# Side-chain substitutions in a minibinder against a PAS domain-containing protein

The target is a PAS domain-containing protein from Acetobacteraceae.

Target sequence: MPNLSFAETGQKNSPIICDDAIVRVHRSGIIELWDDNAVQMFGFAAEEAIGKSLDLIIPEKLRERHWKGWSYVVEQGVTGFNSDRTLTVPALRRNGSQIVVVFNMDIIRNHSGNIDAIKVVFRDIRKQP

Starting binder: ESKFFKNKEELKEFLKSARKNLEELKKAREEYTRDQLAEAYVDMRDDFYDFIENNFGGSKNADEAFDIMQDVMDEFADFILERQ

Modelled complex:
């Protein structure tokens, strides 16, 4: 039987697992997609989150720095964090408590090649495959 | 400026102490759950944020200080993730 292990790729990043939260954010910073894992992770129902600013999960004191980095990504068409390091931040849940999330970002372009949105995949640091 | 240099040096000394504590935690890693380490991450980041605001608040230098802090917090996160 064939062995389909991908451990030989040498990548440090884990593949997307079933507990990973998938969120799509329009270039304006407005949430467009909020999957069931995001509901479980952050505590906001999809109808509460979709149409809101991503500020929803960003601790207030970190928002200015977040949006500065966001503008760079949207304007330059690069993530700005092409590092082998794990990217982590604290995030807010609906009840006001903080969790630590590990995340990555993929740029989504429209048919004209312009940046339309950013797909963000979050993992709670306490969860593992 | 000498004031900026002093504050940046104080941040580096704090970060060295935090990294030393991480090394001690690694030696006793079986004593801590991932939940406990995640709580420590939040507490440490809050302490770093408060330090930076008190010493660099509202200045252009704060961005550089936050970049340094993020590097250390990423190393802590790597340790937490290795705790399986």
């Amino acid at each position: 039987m064939p062995n389909l292990s991908f451990a030989e790729t040498g990548q440090k990043n884990s593949p997307i697992i079933c507990d990973d939260a998938i969120v799509r954010v329009h270039r304006s910073g407005i949430i467009e997609l909020w999957d069931d894992n995001a509901v479980q992770m952050f505590g906001f129902a999809a109808e509460e989150a979709i149409g809101k600013s991503l500020d929803l999960i960003i601790p207030e004191k970190l928002r200015e720095r977040h949006w500065k980095g966001w503008s760079y990504v949207v304007e330059q068409g690069v993530t700005g964090f092409n590092s082998d390091r794990t990217l982590t931040v604290p995030a807010l849940r609906r009840n006001g408590s903080q969790i630590v999330v590990v995340f990555n970002m993929d740029i989504i372009r429209n048919h004209s090649g312009n940046i339309d949105a950013i797909k963000v995949v979050f993992r709670d640091i306490r969860k593992q495959p | 400026e000498s004031k900026f240099f002093k504050n940046k040096e104080e941040l580096k000394e704090f970060l060295k102490s935090a990294r030393k504590n991480l090394e001690e935690l690694k030696k006793a890693r079986e004593e801590y759950t991932r939940d406990q380490l995640a709580e420590a991450y939040v507490d440490m980041r809050d302490d770093f944020y408060d330090f930076i605001e008190n010493n660099f608040g509202g200045s252009k230098n704060a961005d550089e200080a936050f970049d340094i802090m993020q590097d250390v917090m990423d190393e802590f996160a790597d340790f937490i993730l290795e705790r399986q």

Every structure here is computed, and every verdict on binding comes from a prediction of the interface rather than a measurement.

## V42->L

V42, on the binder's second helix, only grazes the target's Q98 and V100. Relative to the starting design, V42->L seems, in the prediction, to strongly favor complex formation. Leucine packs against target strand residues P90, Q98 and V100, probably because its extra length spans a gap that valine leaves open. This variant becomes the running best.

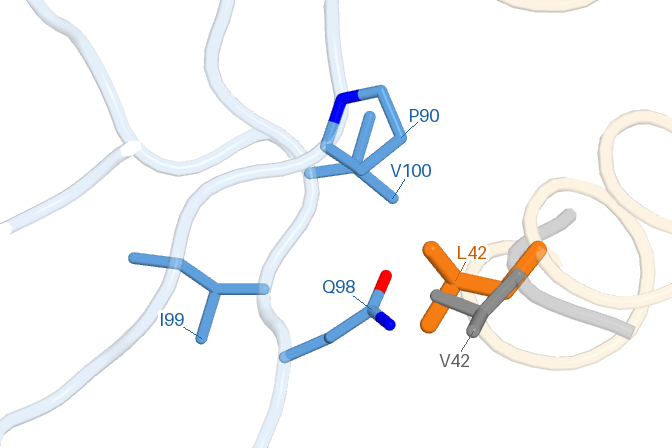
V42->L beside target P90, Q98, I99 and V100, with the old side chain gray, the new one orange and target residues blue. Each close-up shows one of several predicted models, with close polar atoms joined by dashes; only those that persist from model to model count as bonds in the text.

## Y41->Q and A77->G

Binder Y41 hydrogen-bonds to target T88 and lies against T88 and V100, while A77, on the third helix, also rests on T88. I'd call this pair a predicted loser for binding. Both replacements only brush the target, and binder D74 loses its salt bridge to target R85. Each removes nonpolar surface, and glycine can loosen a helix, so either could be responsible.

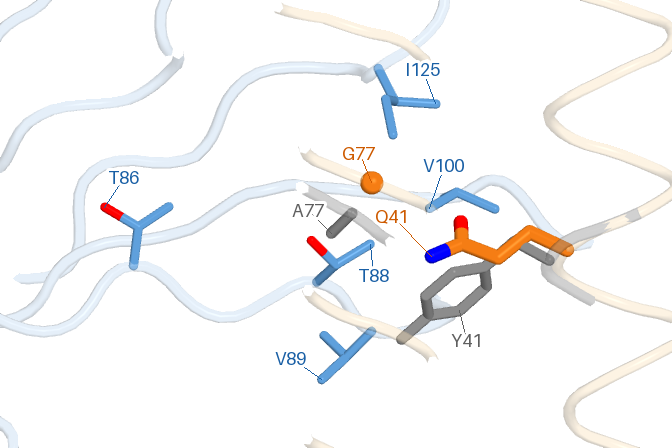
Y41->Q and A77->G with target T86, T88, V89, V100 and I125.

## F66->Q and D74->N

On the third helix, F66 lies against target R65, while D74 pairs with target R85 and hydrogen-bonds to the side chain and backbone of T88. The predicted call is that these substitutions reduce binding. Q66 still meets R65, but N74 keeps only a glancing contact with T88, and binder D63 loses its salt bridge to R65. The lost polar interactions may explain this, though I can't separate the substitutions.

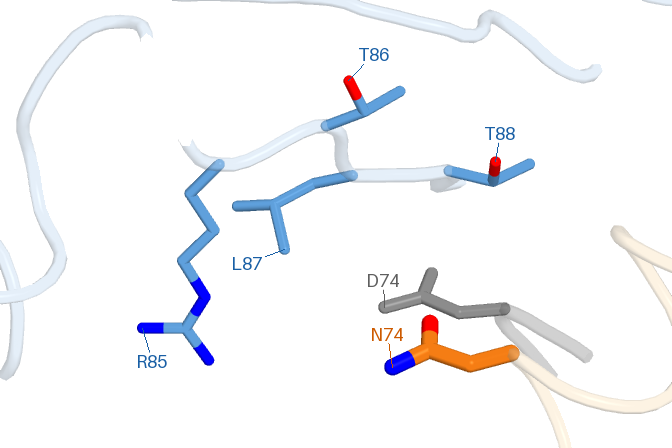
D74->N with target R85, T86, L87 and T88.

## Q70->E and L81->E

Binder Q70 hydrogen-bonds to the backbone of target T88, and L81, near the end of the third helix, packs against target V102 and I125. Relative to the running best, the pair is predicted to favor complex formation. E81 forms a salt bridge with target R123, while E70 has no consistent partner.

Added negative charge plausibly suits this basic surface, although neither glutamate is tested alone. The gain comes despite binder R34 nearing R123, and D46 and Y49 losing their polar links to target K61. Both substitutions carry forward.

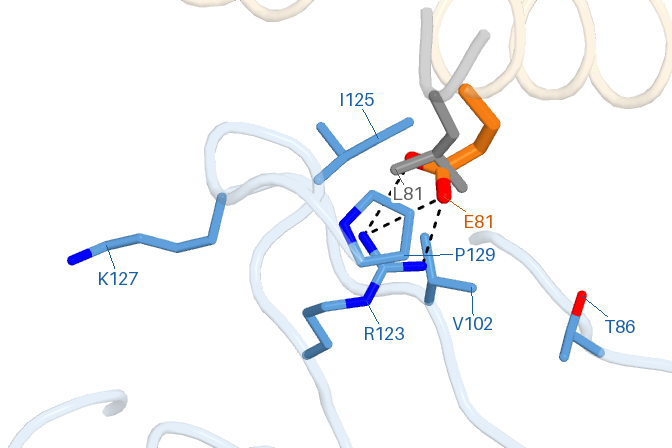
L81->E with target T86, V102, R123, I125, K127 and P129.

## Y49->H and D74->N

Y49, on the binder's second helix, lies against K61 and L62 of a target helix, and D74 now has no consistent contact. I'd call this combination a heavy loser for predicted binding. The model cannot place the variant confidently on the target, so there are no reliable contacts to explain the drop.

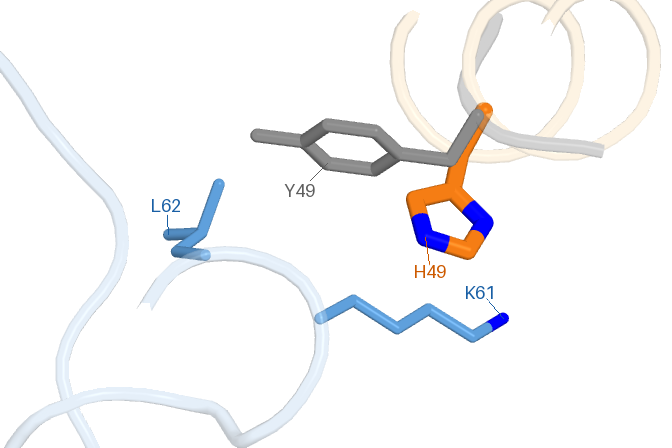
Y49->H beside target K61 and L62, with the variant overlaid on the earlier design's pose.

## R45->Y and F79->I

R45, on the second helix, packs against target P90, while F79, on the third, makes no lasting target contact. The prediction here is enhanced binding. Y45 covers target L62 as well as P90, and I79 stays off the interface. Binder L42 also reaches target I99, and D46 and Y49 recover their links to K61.

An aromatic ring probably suits this nonpolar patch better than a charged arginine does, though I79 could contribute indirectly. This variant is the new running best.

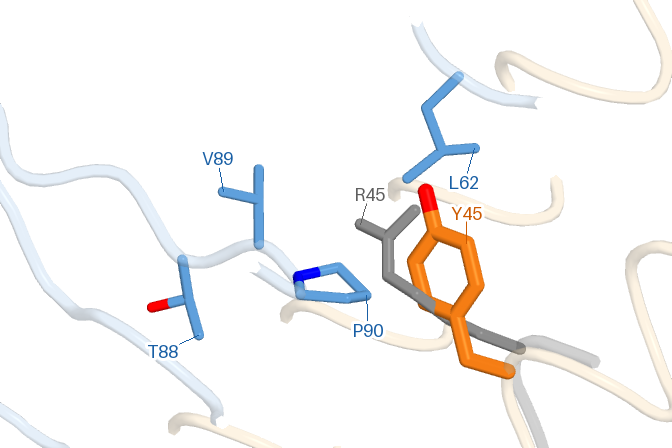
R45->Y with target L62, T88, V89 and P90.

## Y41->H

Binder Y41 now spans target T88, P90 and V100. Relative to the running best, histidine is predicted to disfavor complex formation. It retains only V100, and neighboring L42 loses target I99. New salt bridges to target R126 and K61 do not compensate, suggesting that coverage by the larger ring matters more.

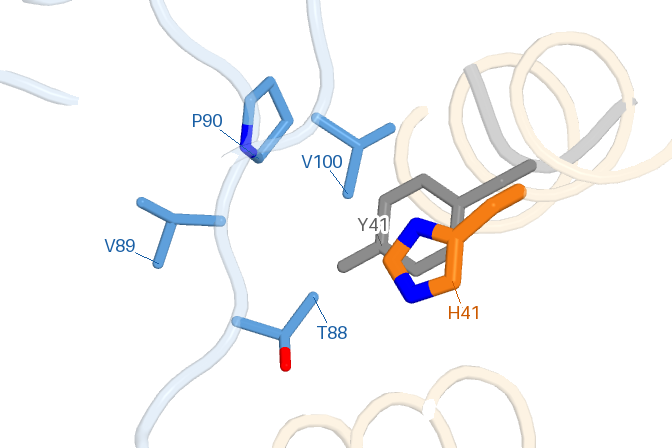
Y41->H with target T88, V89, P90 and V100.

## Y41->N

This variant replaces the same tyrosine, which rests on target T88, P90 and V100, with asparagine. I'd call it a predicted loser by a wide margin. N41 also keeps only V100, and L42 again loses target I99, while polar contacts appear elsewhere. Asparagine is smaller than histidine and has no ring, so the steeper drop fits a need for broad packing here.

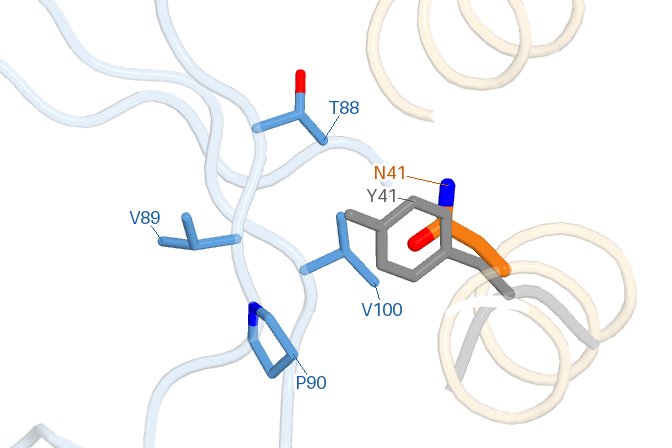
Y41->N with target T88, V89, P90 and V100.

## Y45->L and E81->P

Binder Y45 covers target L62 and P90, while E81 pairs with target R123 and leans on I125. The predicted call is sharply reduced binding. The binder shifts, L45 retains only P90, P81 scarcely reaches I125, and L42 comes away from target P90 and I99. Proline removes the charge and may distort the helix, while leucine has less reach than tyrosine, so the cause may lie at either site.

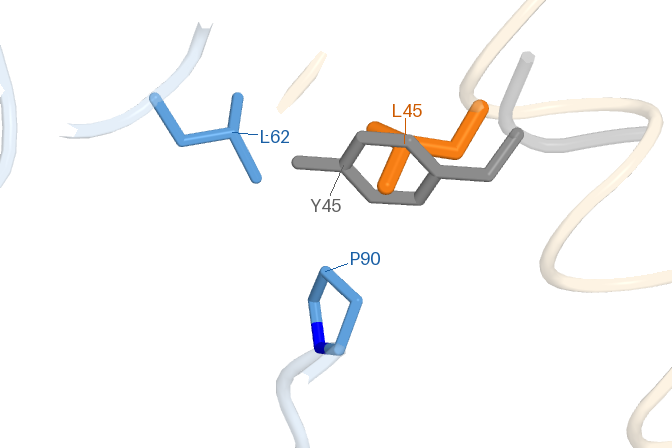
Y45->L with target L62 and P90.

## D74->N

In the running best, binder D74 only skims target T88. Taken alone, D74->N seems to leave predicted complex formation about unchanged. Asparagine skims T88 in the same way, and with no salt bridge to lose in this background, the charge appears dispensable. The running best keeps D74.

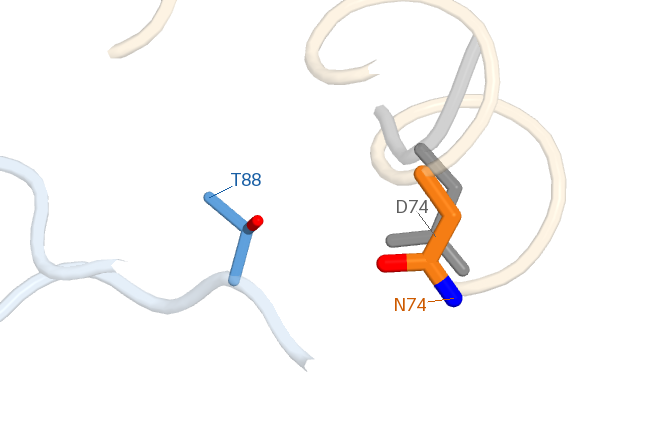
D74->N beside target T88.

## D46->S

D46, on the binder's second helix, forms a salt bridge with target K61. I'd call D46->S neutral for predicted binding. Serine hardly reaches the lysine, but binder D50, a turn further along, pairs with it instead, which probably makes up the loss. The substitution is not carried forward.

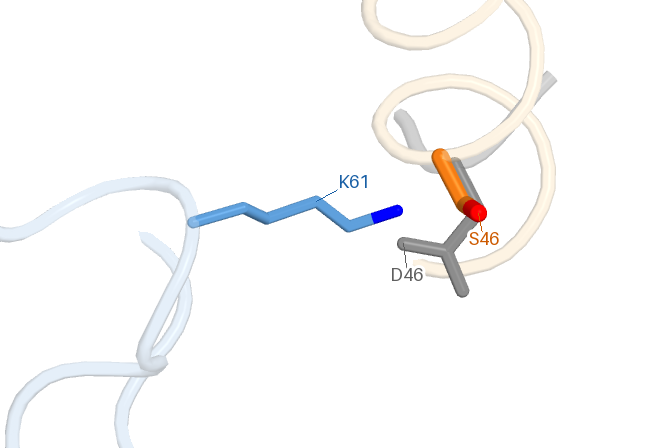
D46->S beside target K61.

## D74->R and R83->M

Binder D74 sits at the edge of target T88, and R83, in the binder's tail, lies near the like-charged target R123. The modelled result is reduced binding. M83 makes no consistent contact, R74 comes close to target R85, and binder E81 loses its packing on I125. Since asparagine is tolerated at 74 in this background, I suspect the new repulsion, though the methionine may contribute.

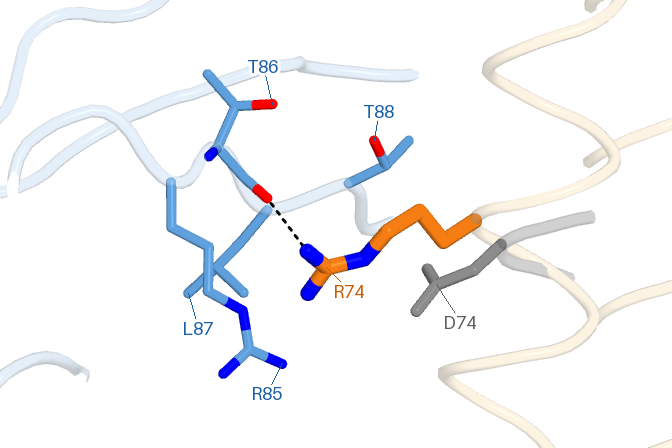
D74->R with target R85, T86, L87 and T88.

## D35->N and A77->D

D35, on the second helix, lies against target loop residue R126, and A77 sits on target T88. Relative to the running best, the pair is predicted to strongly disfavor complex formation. N35 only grazes R126, while D77 hydrogen-bonds to target T86 and presses on V102. Binder L42 and E81 lose their packing on I99 and I125, respectively. A carboxylate against nonpolar V102 may be costly, as may removing the charge beside R126.

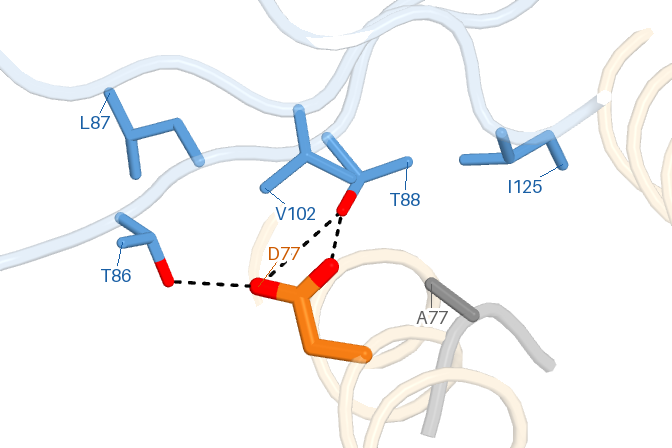
A77->D with target T86, L87, T88, V102 and I125.

## D35->N and A77->Y

Here the same substitution at binder D35, beside target R126, accompanies a tyrosine in place of A77, over target T88. I'd call this a major loser for predicted binding. N35 stays against R126, and Y77 contacts target T86, T88, V102 and I125 and hydrogen-bonds to R123.

However, binder I80 and E81 both lose I125, and L42 loses I99, so the ring may be displacing its neighbors. D35->N is common to this variant and the previous one and could also underlie both drops.

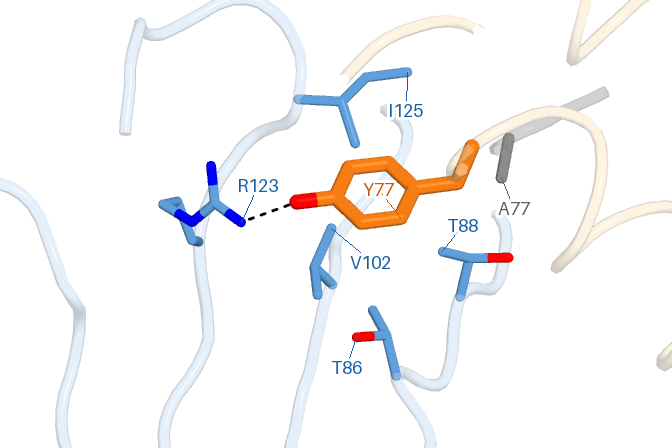
A77->Y with target T86, T88, V102, R123 and I125.

## Y49->H

Binder Y49 packs against target K61 and L62 and hydrogen-bonds to the K61 backbone. The predicted call is that Y49->H does essentially nothing to binding. Histidine gives up the hydrogen bond but keeps the packing, and binder D50 pairs with K61. The running best keeps tyrosine.

Y49->H and D74->N are thus each neutral here, although together they fare badly before R45->Y and F79->I are introduced. Either the combination or the background may account for the difference.

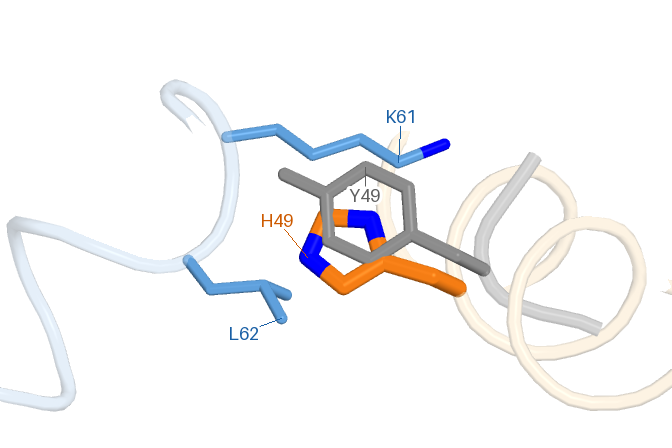
Y49->H with target K61 and L62.

## A77->V and I80->L

On the binder's third helix, A77 rests on target T88 and I80 on target I125. Relative to the running best, the pair seems to disfavor complex formation in the model. V77 reaches both T88 and I125, and L80 keeps I125, but binder E81 loses I125 and L42 loses I99, while polar contacts form elsewhere. Modest extra bulk at 77 may disturb the fit, although the reshaped side chain at 80 could too.

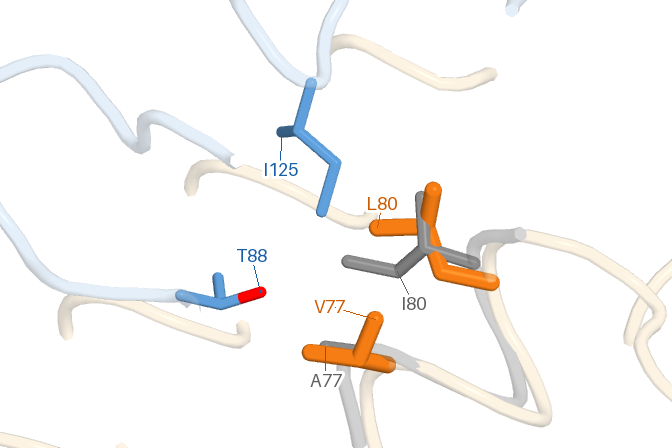
A77->V and I80->L with target T88 and I125.

## The resulting design

The best design overall carries V42->L, R45->Y, Q70->E, F79->I and L81->E. Its predicted binding is far better than that of the starting design, and its interface is modelled with confidence.

Final binder: ESKFFKNKEELKEFLKSARKNLEELKKAREEYTRDQLAEAYLDMYDDFYDFIENNFGGSKNADEAFDIMEDVMDEFADIIEERQ

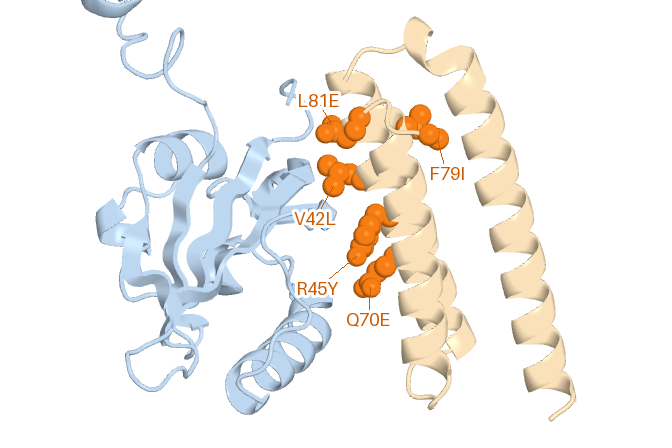
The final complex, with the target pale blue, the binder pale orange and side chains that differ from the start as orange spheres.

## What this target wants from a binder

The predictions favor large, mostly nonpolar side chains on the binder's second helix, covering the target's strands around T88, P90 and V100. The clearest evidence, from single substitutions, supports leucine at 42 and tyrosine at 41. Tyrosine at 45, reaching target L62, is favored as part of a pair.

Around that core, the predictions favor acids facing the target's basic residues. In the final model, binder E81 pairs with R123, while D63, D67 and E70 gather around R65, with D63 also reaching K68. These acids are not tested individually. Binder positions 46, 49 and 74 are more forgiving, tolerating serine, histidine and asparagine, respectively, one at a time.

The models argue against smaller polar residues at binder position 41. On the less direct evidence of paired substitutions, they favor keeping D35, alanine at 77 and I80 against target I125, and avoiding arginine at 74 and proline at 81. New contacts offer no assurance of better predicted binding when they come at the expense of existing packing.